The surface in question on TraE, a type IV conjugative transfer protein from Acinetobacter baumannii, spans helices, strands and loops, and mixes hydrophobic side chains with polar and charged ones. The binder is a nanobody of 125 residues.

Target sequence: VLARSVKTIIKPSDNSGPTYILGSTSANKEYYLDFSNYVINYLFNVTPINVSKNFEKILGITCEPSFPQIQKYLSQSEAQIKREGLTSVWSSSGAFTFQEADKAITIEGTRKTYLADRLVSEKSQKIQTKFVMSKGTICLYSLNEVKDEIATQ

Starting nanobody: AVQLQASGGGFVQPGGSLRLSCAASGFKNSPLLMGWFRQAPGKEREFVSAINLRGTTTYYADSVKGRFTISRDNSKNTVYLQMNSLRAEDTATYYCAANDDPFFLPDDPDFYDYWGQGTQVTVSS

The two are predicted to dock like this:
């Protein structure tokens, strides 16, 4: 018996970016990576002016079971950014890892936080996103900072 | 070097009161969030209370609402936890914690980068 899987191939018209391969329950690494970068950029490249719209885009792609947790995190962060007048800037290092079993992407980068023009925090971070793919639709299932424990690693 | 020094713990009867203090030093600016966690032997560390930089937003665990009050004096870079109507279940080591990052959940210890040594609170009849 020949089983047939339906895949969608998306290729940029000018051939300038990666080819995406989408199935009903999975996609290629490049799709997950670009979606991860999309989420992290909307999360960490924020000012008091754009934070509400940025976080709406993240929530718009959040899986239903994860929505209360992610909404709580985003709401608290948005309130702080607006109330204190903070700007956050994310710079990816380009380094990443992909764990196929969990559809998890870990991206490394640096996040800077400013109060007015003054730098008040600079962190090197690893940010892990996990996705669920169902019926050809992707959603964000989890968003975590990965913190290394030197003594246990 | 950033340091958080917690003090004010002690032994108290049920229904009594204690006031904890946490003095922060070594921060370039005042921390954006300061809070208290507690841990009883054999239990996981649990959130108690937190307060933002301006002192205008406070957070409390449901178990302490109405009994505990957090406050902050930025001229001394110190946060206080007034604990009233103490119960045996409040017995724990109380840890002060701080965060200078606007991306947080106030009740999640993973979002606090700086921790004090703790001060013991014992409530016993």
């Amino acid at each position: 018996v020949l089983a047939r899987s339906v895949k969608t191939i998306i290729k940029p018209s000018d051939n300038s970016g990666p080819t995406y391969i989408l199935g009903s329950t999975s996609a290629n690494k490049e799709y997950y990576l670009d979606f991860s970068n999309y989420v992290i950029n909307y999360l960490f490249n924020v000012t008091p002016i754009n934070v509400s719209k940025n976080f709406e885009k993240i929530l718009g792609i959040t899986c239903e079971p994860s929505f209360p947790q992610i909404q709580k995190y985003l709401s608290q962060s948005e309130a702080q950014i607006k109330r204190e007048g903070l700007t956050s800037v994310w710079s990816s290092s380009g380094a990443f890892t992909f764990q196929e079993a969990d559809k998890a992407i870990t991206i490394e980068g640096t996040r800077k936080t400013y109060l007015a023009d003054r730098l008040v925090s600079e962190k090197s971070q690893k940010i892990q996103t996990k996705f669920v793919m169902s019926k050809g639709t992707i959603c964000l299932y989890s968003l975590n900072e990965v913190k290394d424990e030197i003594a246990t690693q | 070097a950033v340091q958080l020094q917690a003090s004010g713990g002690g032994f108290v009867q049920p229904g009594g009161s204690l006031r904890l203090s946490c003095a922060a030093s070594g921060f370039k600016n005042s921390p954006l969030l300061m809070g208290w966690f507690r841990q009883a032997p054999g239990k996981e560390r649990e959130f108690v209370s937190a307060i933002n930089l301006r002192g205008t937003t406070t957070y409390y665990a449901d178990s302490v609402k109405g009994r505990f009050t957090i406050s902050r004096d930025n001229s001394k870079n110190t946060v206080y936890l007034q604990m009233n109507s103490l119960r045996a279940e409040d017995t724990a080591t109380y840890y002060c914690a701080a965060n200078d990052d606007p991306f947080f959940l106030p009740d999640d210890p993973d979002f606090y980068d700086y921790w004090g040594q703790g001060t013991q609170v014992t409530v016993s009849s």

All structures and binding changes here are computed from modelled interfaces, not measured. Numbering runs sequentially along each chain and follows no antibody scheme. Each variant makes swaps in the parent sequence, the best nanobody so far, and is compared with it. The starting design has no reliably predicted position on TraE.

The predicted binding call for N99W with P102T is a loss. These swaps add a bulky indole to CDR3 and remove a proline's backbone restraint. Neither parent nor variant docks convincingly, so no contact explains the difference.

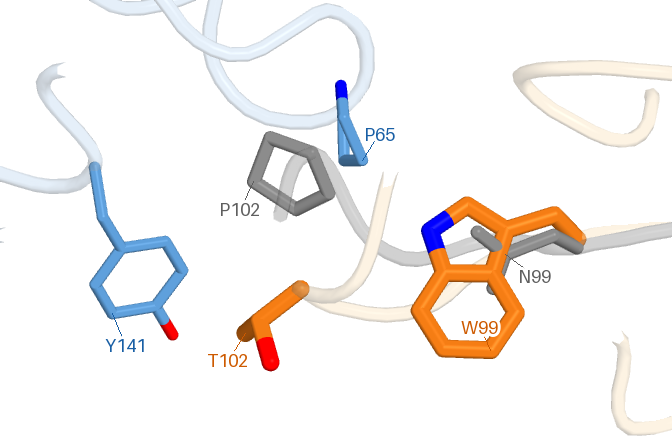
N99W and P102T near target Pro65 and Tyr141, with the old binder laid onto the new pose; old side chains are gray, new ones orange and target residues blue. In every panel, a dashed line is a polar contact in that particular model; a bond that most other predictions lack is treated as absent in the text.

Carrying F111Q, the modelled complex appears less stable than the parent's. A CDR3 aromatic ring becomes a polar amide. Lost hydrophobic surface could matter, but the nanobody's placement remains uncertain.

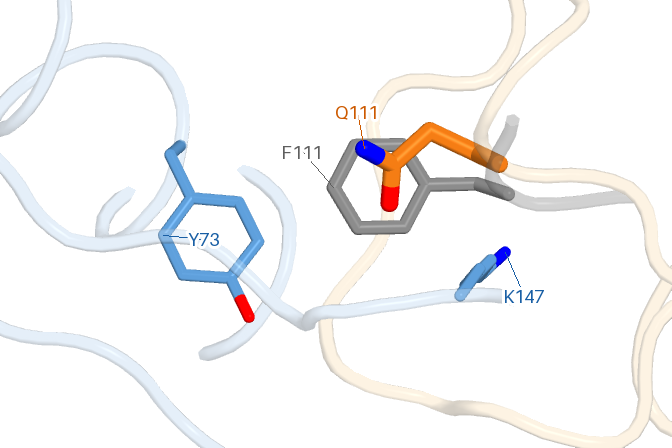
F111Q beside target Tyr73 and Lys147.

With P102S and F111W, the nanobody is predicted to underperform its parent. Loosening the CDR3 backbone at one position and enlarging the ring at another still gives no dependable pose to interpret.

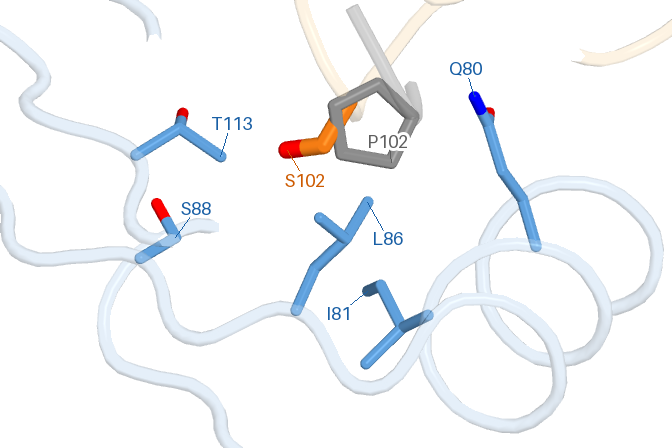
P102S among target Gln80, Ile81, Leu86, Ser88 and Thr113.

The computed affinity with L32D and N99P trails the parent's. CDR1 trades a hydrophobic side chain for a charge and CDR3 gains a proline, again without a settled interface. The starting design remains the parent sequence.

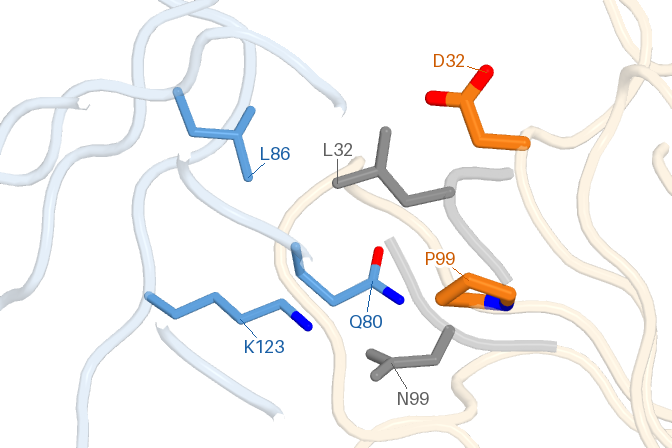
L32D and N99P with target Gln80, Leu86 and Lys123.

Incorporating D101S and F103Y is expected to boost affinity greatly, and the nanobody now takes a well-defined pose. In CDR3, Ser101 hydrogen-bonds to target Arg111. Tyr103 nestles among TraE's Leu43, Phe44, Tyr73, Ser77, Ile81, Ser88 and Arg111, and hydrogen-bonds to the Leu43 backbone.

Tyrosine plausibly suits this pocket because its ring covers hydrophobic surface while its hydroxyl, which phenylalanine lacks, can satisfy a backbone polar group. The swaps arrive together, so neither takes sole credit, and both enter the parent sequence.

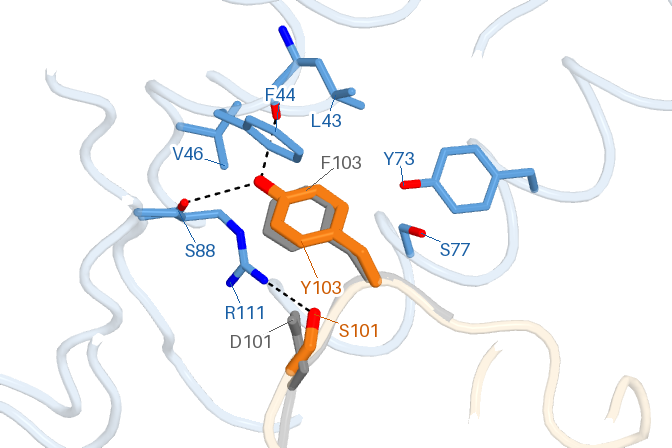
D101S and F103Y with target Leu43, Phe44, Tyr73, Ser77, Ser88 and Arg111.

T57Y and S101D, applied to this new parent, yield a looser predicted binder. In CDR2, Thr57's hydrogen bond to target Arg83 gives way to tyrosine packing. The restored Asp101 replaces serine's hydrogen bond with salt bridges to target Arg111 and Lys123, and also rests against that lysine. Those bridges may not repay the cost of stripping water from a carboxylate, or the lost CDR2 bond may be responsible.

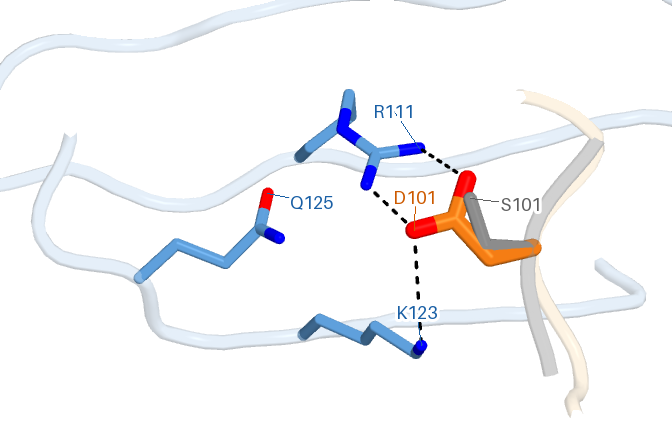
S101D near target Arg111, Lys123 and Gln125.

For P102L with Y103K, the prediction is a large loss. The binder's Pro102 had lain against target Gln80, Ile81, Leu86 and Thr113, next to Tyr103 in its pocket, and now there is no reliable pose. A flexible, charged lysine seems ill suited to a largely hydrophobic site bordered by an arginine, though losing the proline may also contribute.

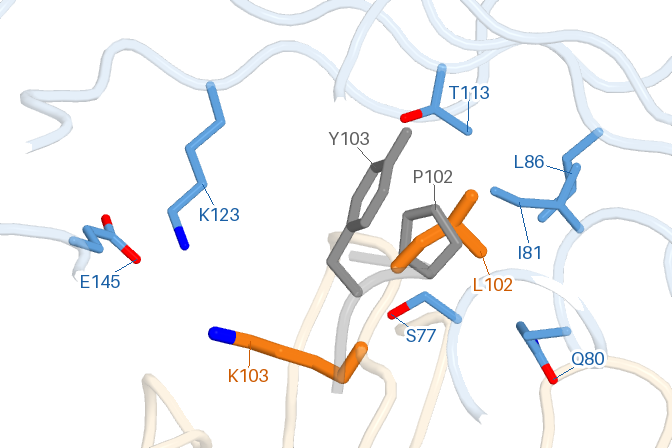
P102L and Y103K laid onto the earlier pose, with target Ser77, Gln80, Ile81, Leu86 and Thr113.

With Y112D, the modelled complex looks far less stable than the parent's. Tyr112 of CDR3 only grazes target Lys147, so its contacts do not explain why the docking becomes uncertain. Perhaps the ring supports the loop itself, or an already acidic CDR3 tolerates another carboxylate poorly.

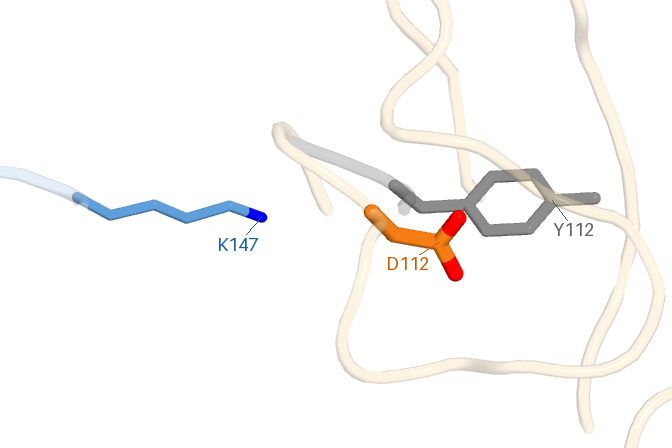
Y112D laid onto the earlier pose, beside target Lys147.

The variant bearing Y103F and L105F falls far short of its parent in predicted binding, and cannot be placed with confidence. Position 103 keeps its ring but loses the hydroxyl that presumably bonds to target Leu43. Binder Leu105, which sat against target Lys72 and Tyr73, becomes bulkier. A missing bond, crowding or both could be at work.

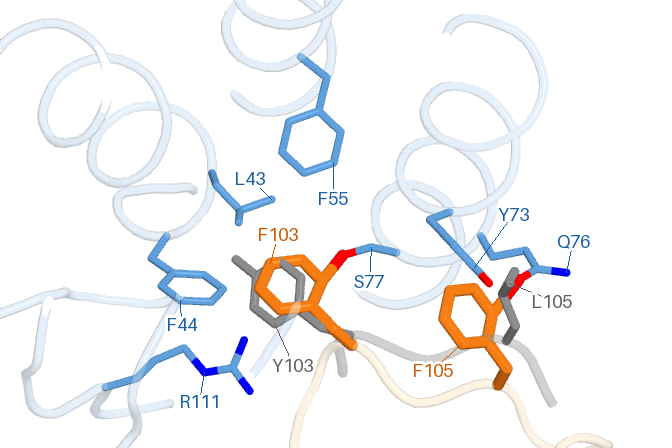
Y103F and L105F with target Leu43, Phe44, Tyr73, Gln76 and Arg111.

The affinity expected from D107W lies far below the parent's. Asp107 in CDR3 makes only glancing contact with target Lys72, yet replacing it costs the defined pose. An acid near that lysine may offer an attraction that a large neutral indole cannot.

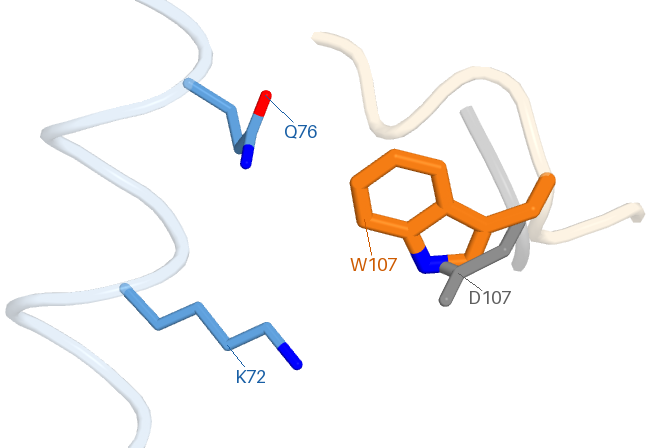
D107W near target Lys72 and Gln76.

Introducing P31I and P102F is predicted to reduce affinity sharply, leaving no dependable pose. Pro31 in CDR1 had no persistent target contact, whereas Pro102 fitted against TraE around Ile81 and Leu86. A phenyl ring may be too large there, or CDR3 may need proline's rigidity, but this pair does not separate the two swaps.

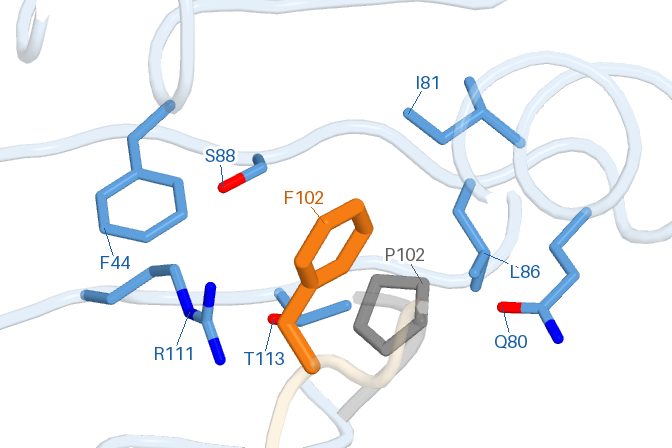
P102F among target Phe44, Gln80, Ile81, Leu86 and Thr113.

S101D together with Y103L gives a much looser binder in the prediction. Ser101's bond to target Arg111 and Tyr103's pocket contacts give way to an unresolved interface. Leucine is hydrophobic but offers neither a broad ring nor a hydroxyl. Since Asp101 earlier allowed a defined pose, the leucine is the likelier cause.

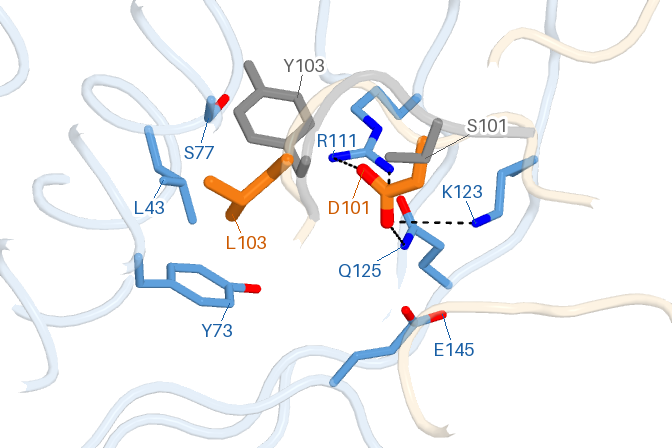
S101D and Y103L with target Leu43, Tyr73, Ser77, Arg111 and Lys123.

The computed binding call for S30V is a gain. Ser30 in CDR1 had no lasting partner, while valine packs against target Val120 and makes a backbone-to-backbone hydrogen bond with it. Valine's preference for an extended backbone may help it pair with this TraE strand.

Nearby, binder Asn29 shifts from target Val120 to Ser121 and bonds to the backbone of Glu122. Binder Asp100 gains packing against target Lys123, and binder Asp113 sheds a close approach to the like-charged target Glu145. Val30 is carried forward.

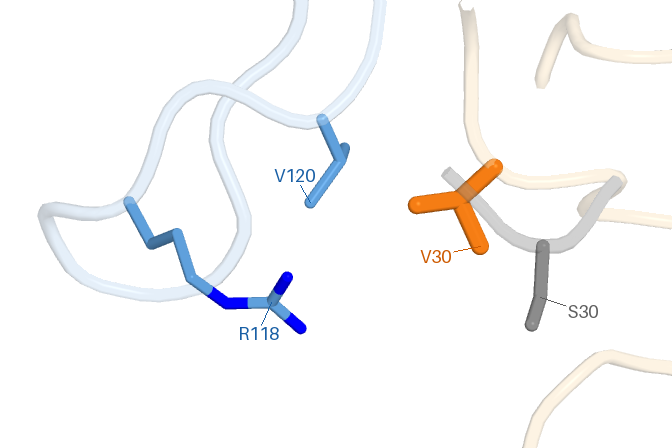
S30V beside target Arg118 and Val120.

Carrying P31I, the predicted complex appears more stable than its parent. Neither proline nor isoleucine touches TraE steadily here, so the benefit is probably indirect, perhaps from freeing the CDR1 backbone. Binder Asn29 gains a hydrogen bond to target Ser121, and binder Leu105 now reaches target Gln76. The swap is kept. It also casts suspicion on P102F in the earlier pair, although the parent has since changed.

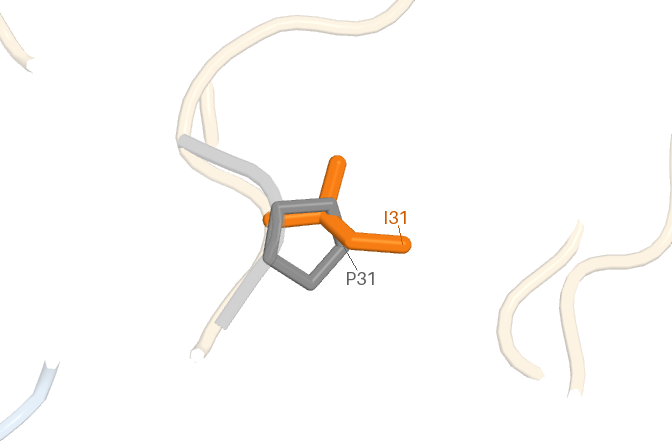
P31I, with no target residue close enough to be drawn.

With L32F and L53V, the nanobody outperforms its parent in computed binding. Leu32 in CDR1 only brushed target Gln80 and Leu86, whereas phenylalanine packs against Leu86 and Val120, plausibly bridging these two hydrophobic side chains. In CDR2, Val53 settles against target Glu84, which leucine scarcely met. Binder Asp107 gains a salt bridge to target Lys72, while binder Asn29 loses its hydrogen bond to target Ser121. Both swaps join the parent sequence, their separate contributions unknown.

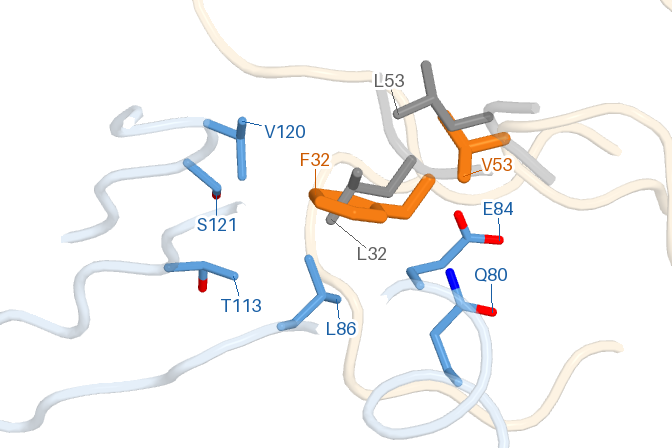
L32F and L53V with target Gln80, Glu84, Leu86 and Val120.

The predicted affinity with N29H and F104M trails the parent's by a wide margin. His29 preserves asparagine's contacts with target Ser121 and Glu122. In CDR3, Phe104 lay across target Gln76 and Gln80; methionine keeps Gln80 and adds a backbone hydrogen bond to target Ser77, but leaves Gln76. Binder Tyr59 also loses its hydrogen bond to that same Gln76. A weaker hold on this helix may explain the drop, though a cost from histidine cannot be excluded.

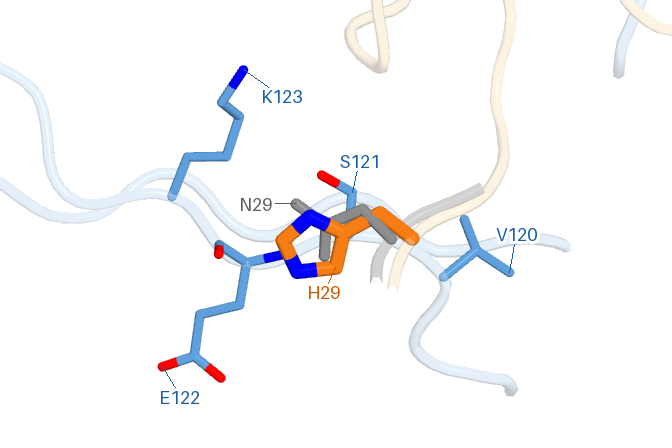
N29H alongside target Val120, Ser121, Glu122 and Lys123.

Incorporating S101P and F104T is expected to cut affinity severely, and the pose becomes uncertain. Ser101 had bonded to target Arg111 and touched Lys123; proline has no hydroxyl and constrains the backbone. Threonine is probably too small to cover target Gln76 and Gln80 as Phe104 did. Either swap could unsettle CDR3.

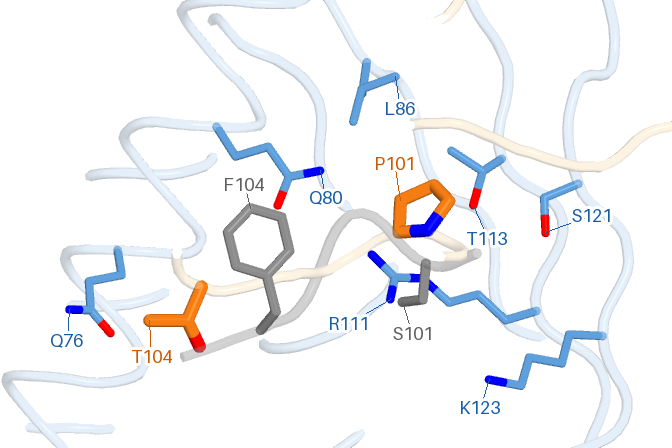
S101P and F104T with target Gln76, Gln80, Arg111 and Lys123.

Y103Q, applied alone, yields a far looser predicted binder. Glutamine still touches target Phe44, Tyr73, Ser77 and Ile81, and hydrogen-bonds to Tyr73 and Arg111. But the bond to TraE's Leu43 backbone is gone, along with tyrosine's packing against Leu43, Ser88 and Arg111.

The binder adjusts around it: Ser101 switches its hydrogen bond from target Arg111 to Lys123, Pro102 trades target Leu86 for Arg111, and Val53 leaves target Glu84. New polar bonds apparently cannot make up for a ring that fills the pocket.

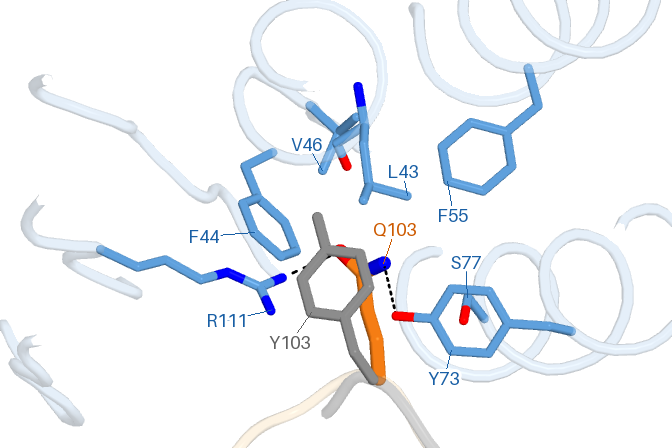
Y103Q among target Leu43, Phe44, Tyr73, Ser77 and Arg111.

The best design overall carries S30V, P31I, L32F, L53V, D101S and F103Y. It is predicted to bind far better than the starting nanobody, through a confidently modelled interface.

Final sequence: AVQLQASGGGFVQPGGSLRLSCAASGFKNVIFLMGWFRQAPGKEREFVSAINVRGTTTYYADSVKGRFTISRDNSKNTVYLQMNSLRAEDTATYYCAANDSPYFLPDDPDFYDYWGQGTQVTVSS

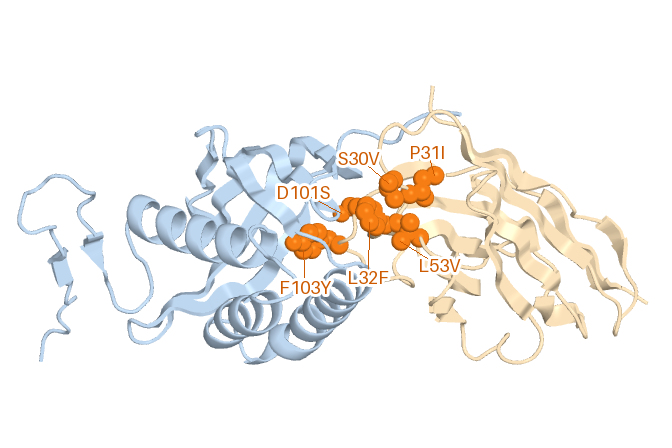
The whole final complex, with TraE pale blue, the nanobody pale orange and the side chains that differ from the start as orange spheres.

Against this face of TraE, the predictions favor a CDR3 built around tyrosine at binder position 103, with its ring in the pocket and a hydrogen bond to the target's Leu43 backbone. Around it they favor a small polar serine at 101, proline at 102, aromatic phenylalanine at 104 and leucine at 105, though these preferences come from paired swaps. The binder's acids meet the target's lysines: Asp107 pairs with Lys72, Asp100 with Lys123, and Asp113 with Lys123 and Lys147, despite ending up near target Glu145 again.

In CDR1, the favored residues are valine at 30 against the target's Val120 strand, isoleucine over proline at 31, and phenylalanine at 32, which came with valine at 53. CDR2 adds polar contacts to the helical surface, from Asn52 and Arg54 to target Glu84, Thr57 to target Arg83, and Tyr59 to target Gln76.

The predictions argue against replacing the binder's Tyr103, enlarging its Pro102, giving up the ring at 104, or placing tryptophan at 107 or aspartate at 112. Extra salt bridges or hydrogen bonds do not ensure better predicted binding here, and a residue that hardly contacts TraE is not necessarily free to change.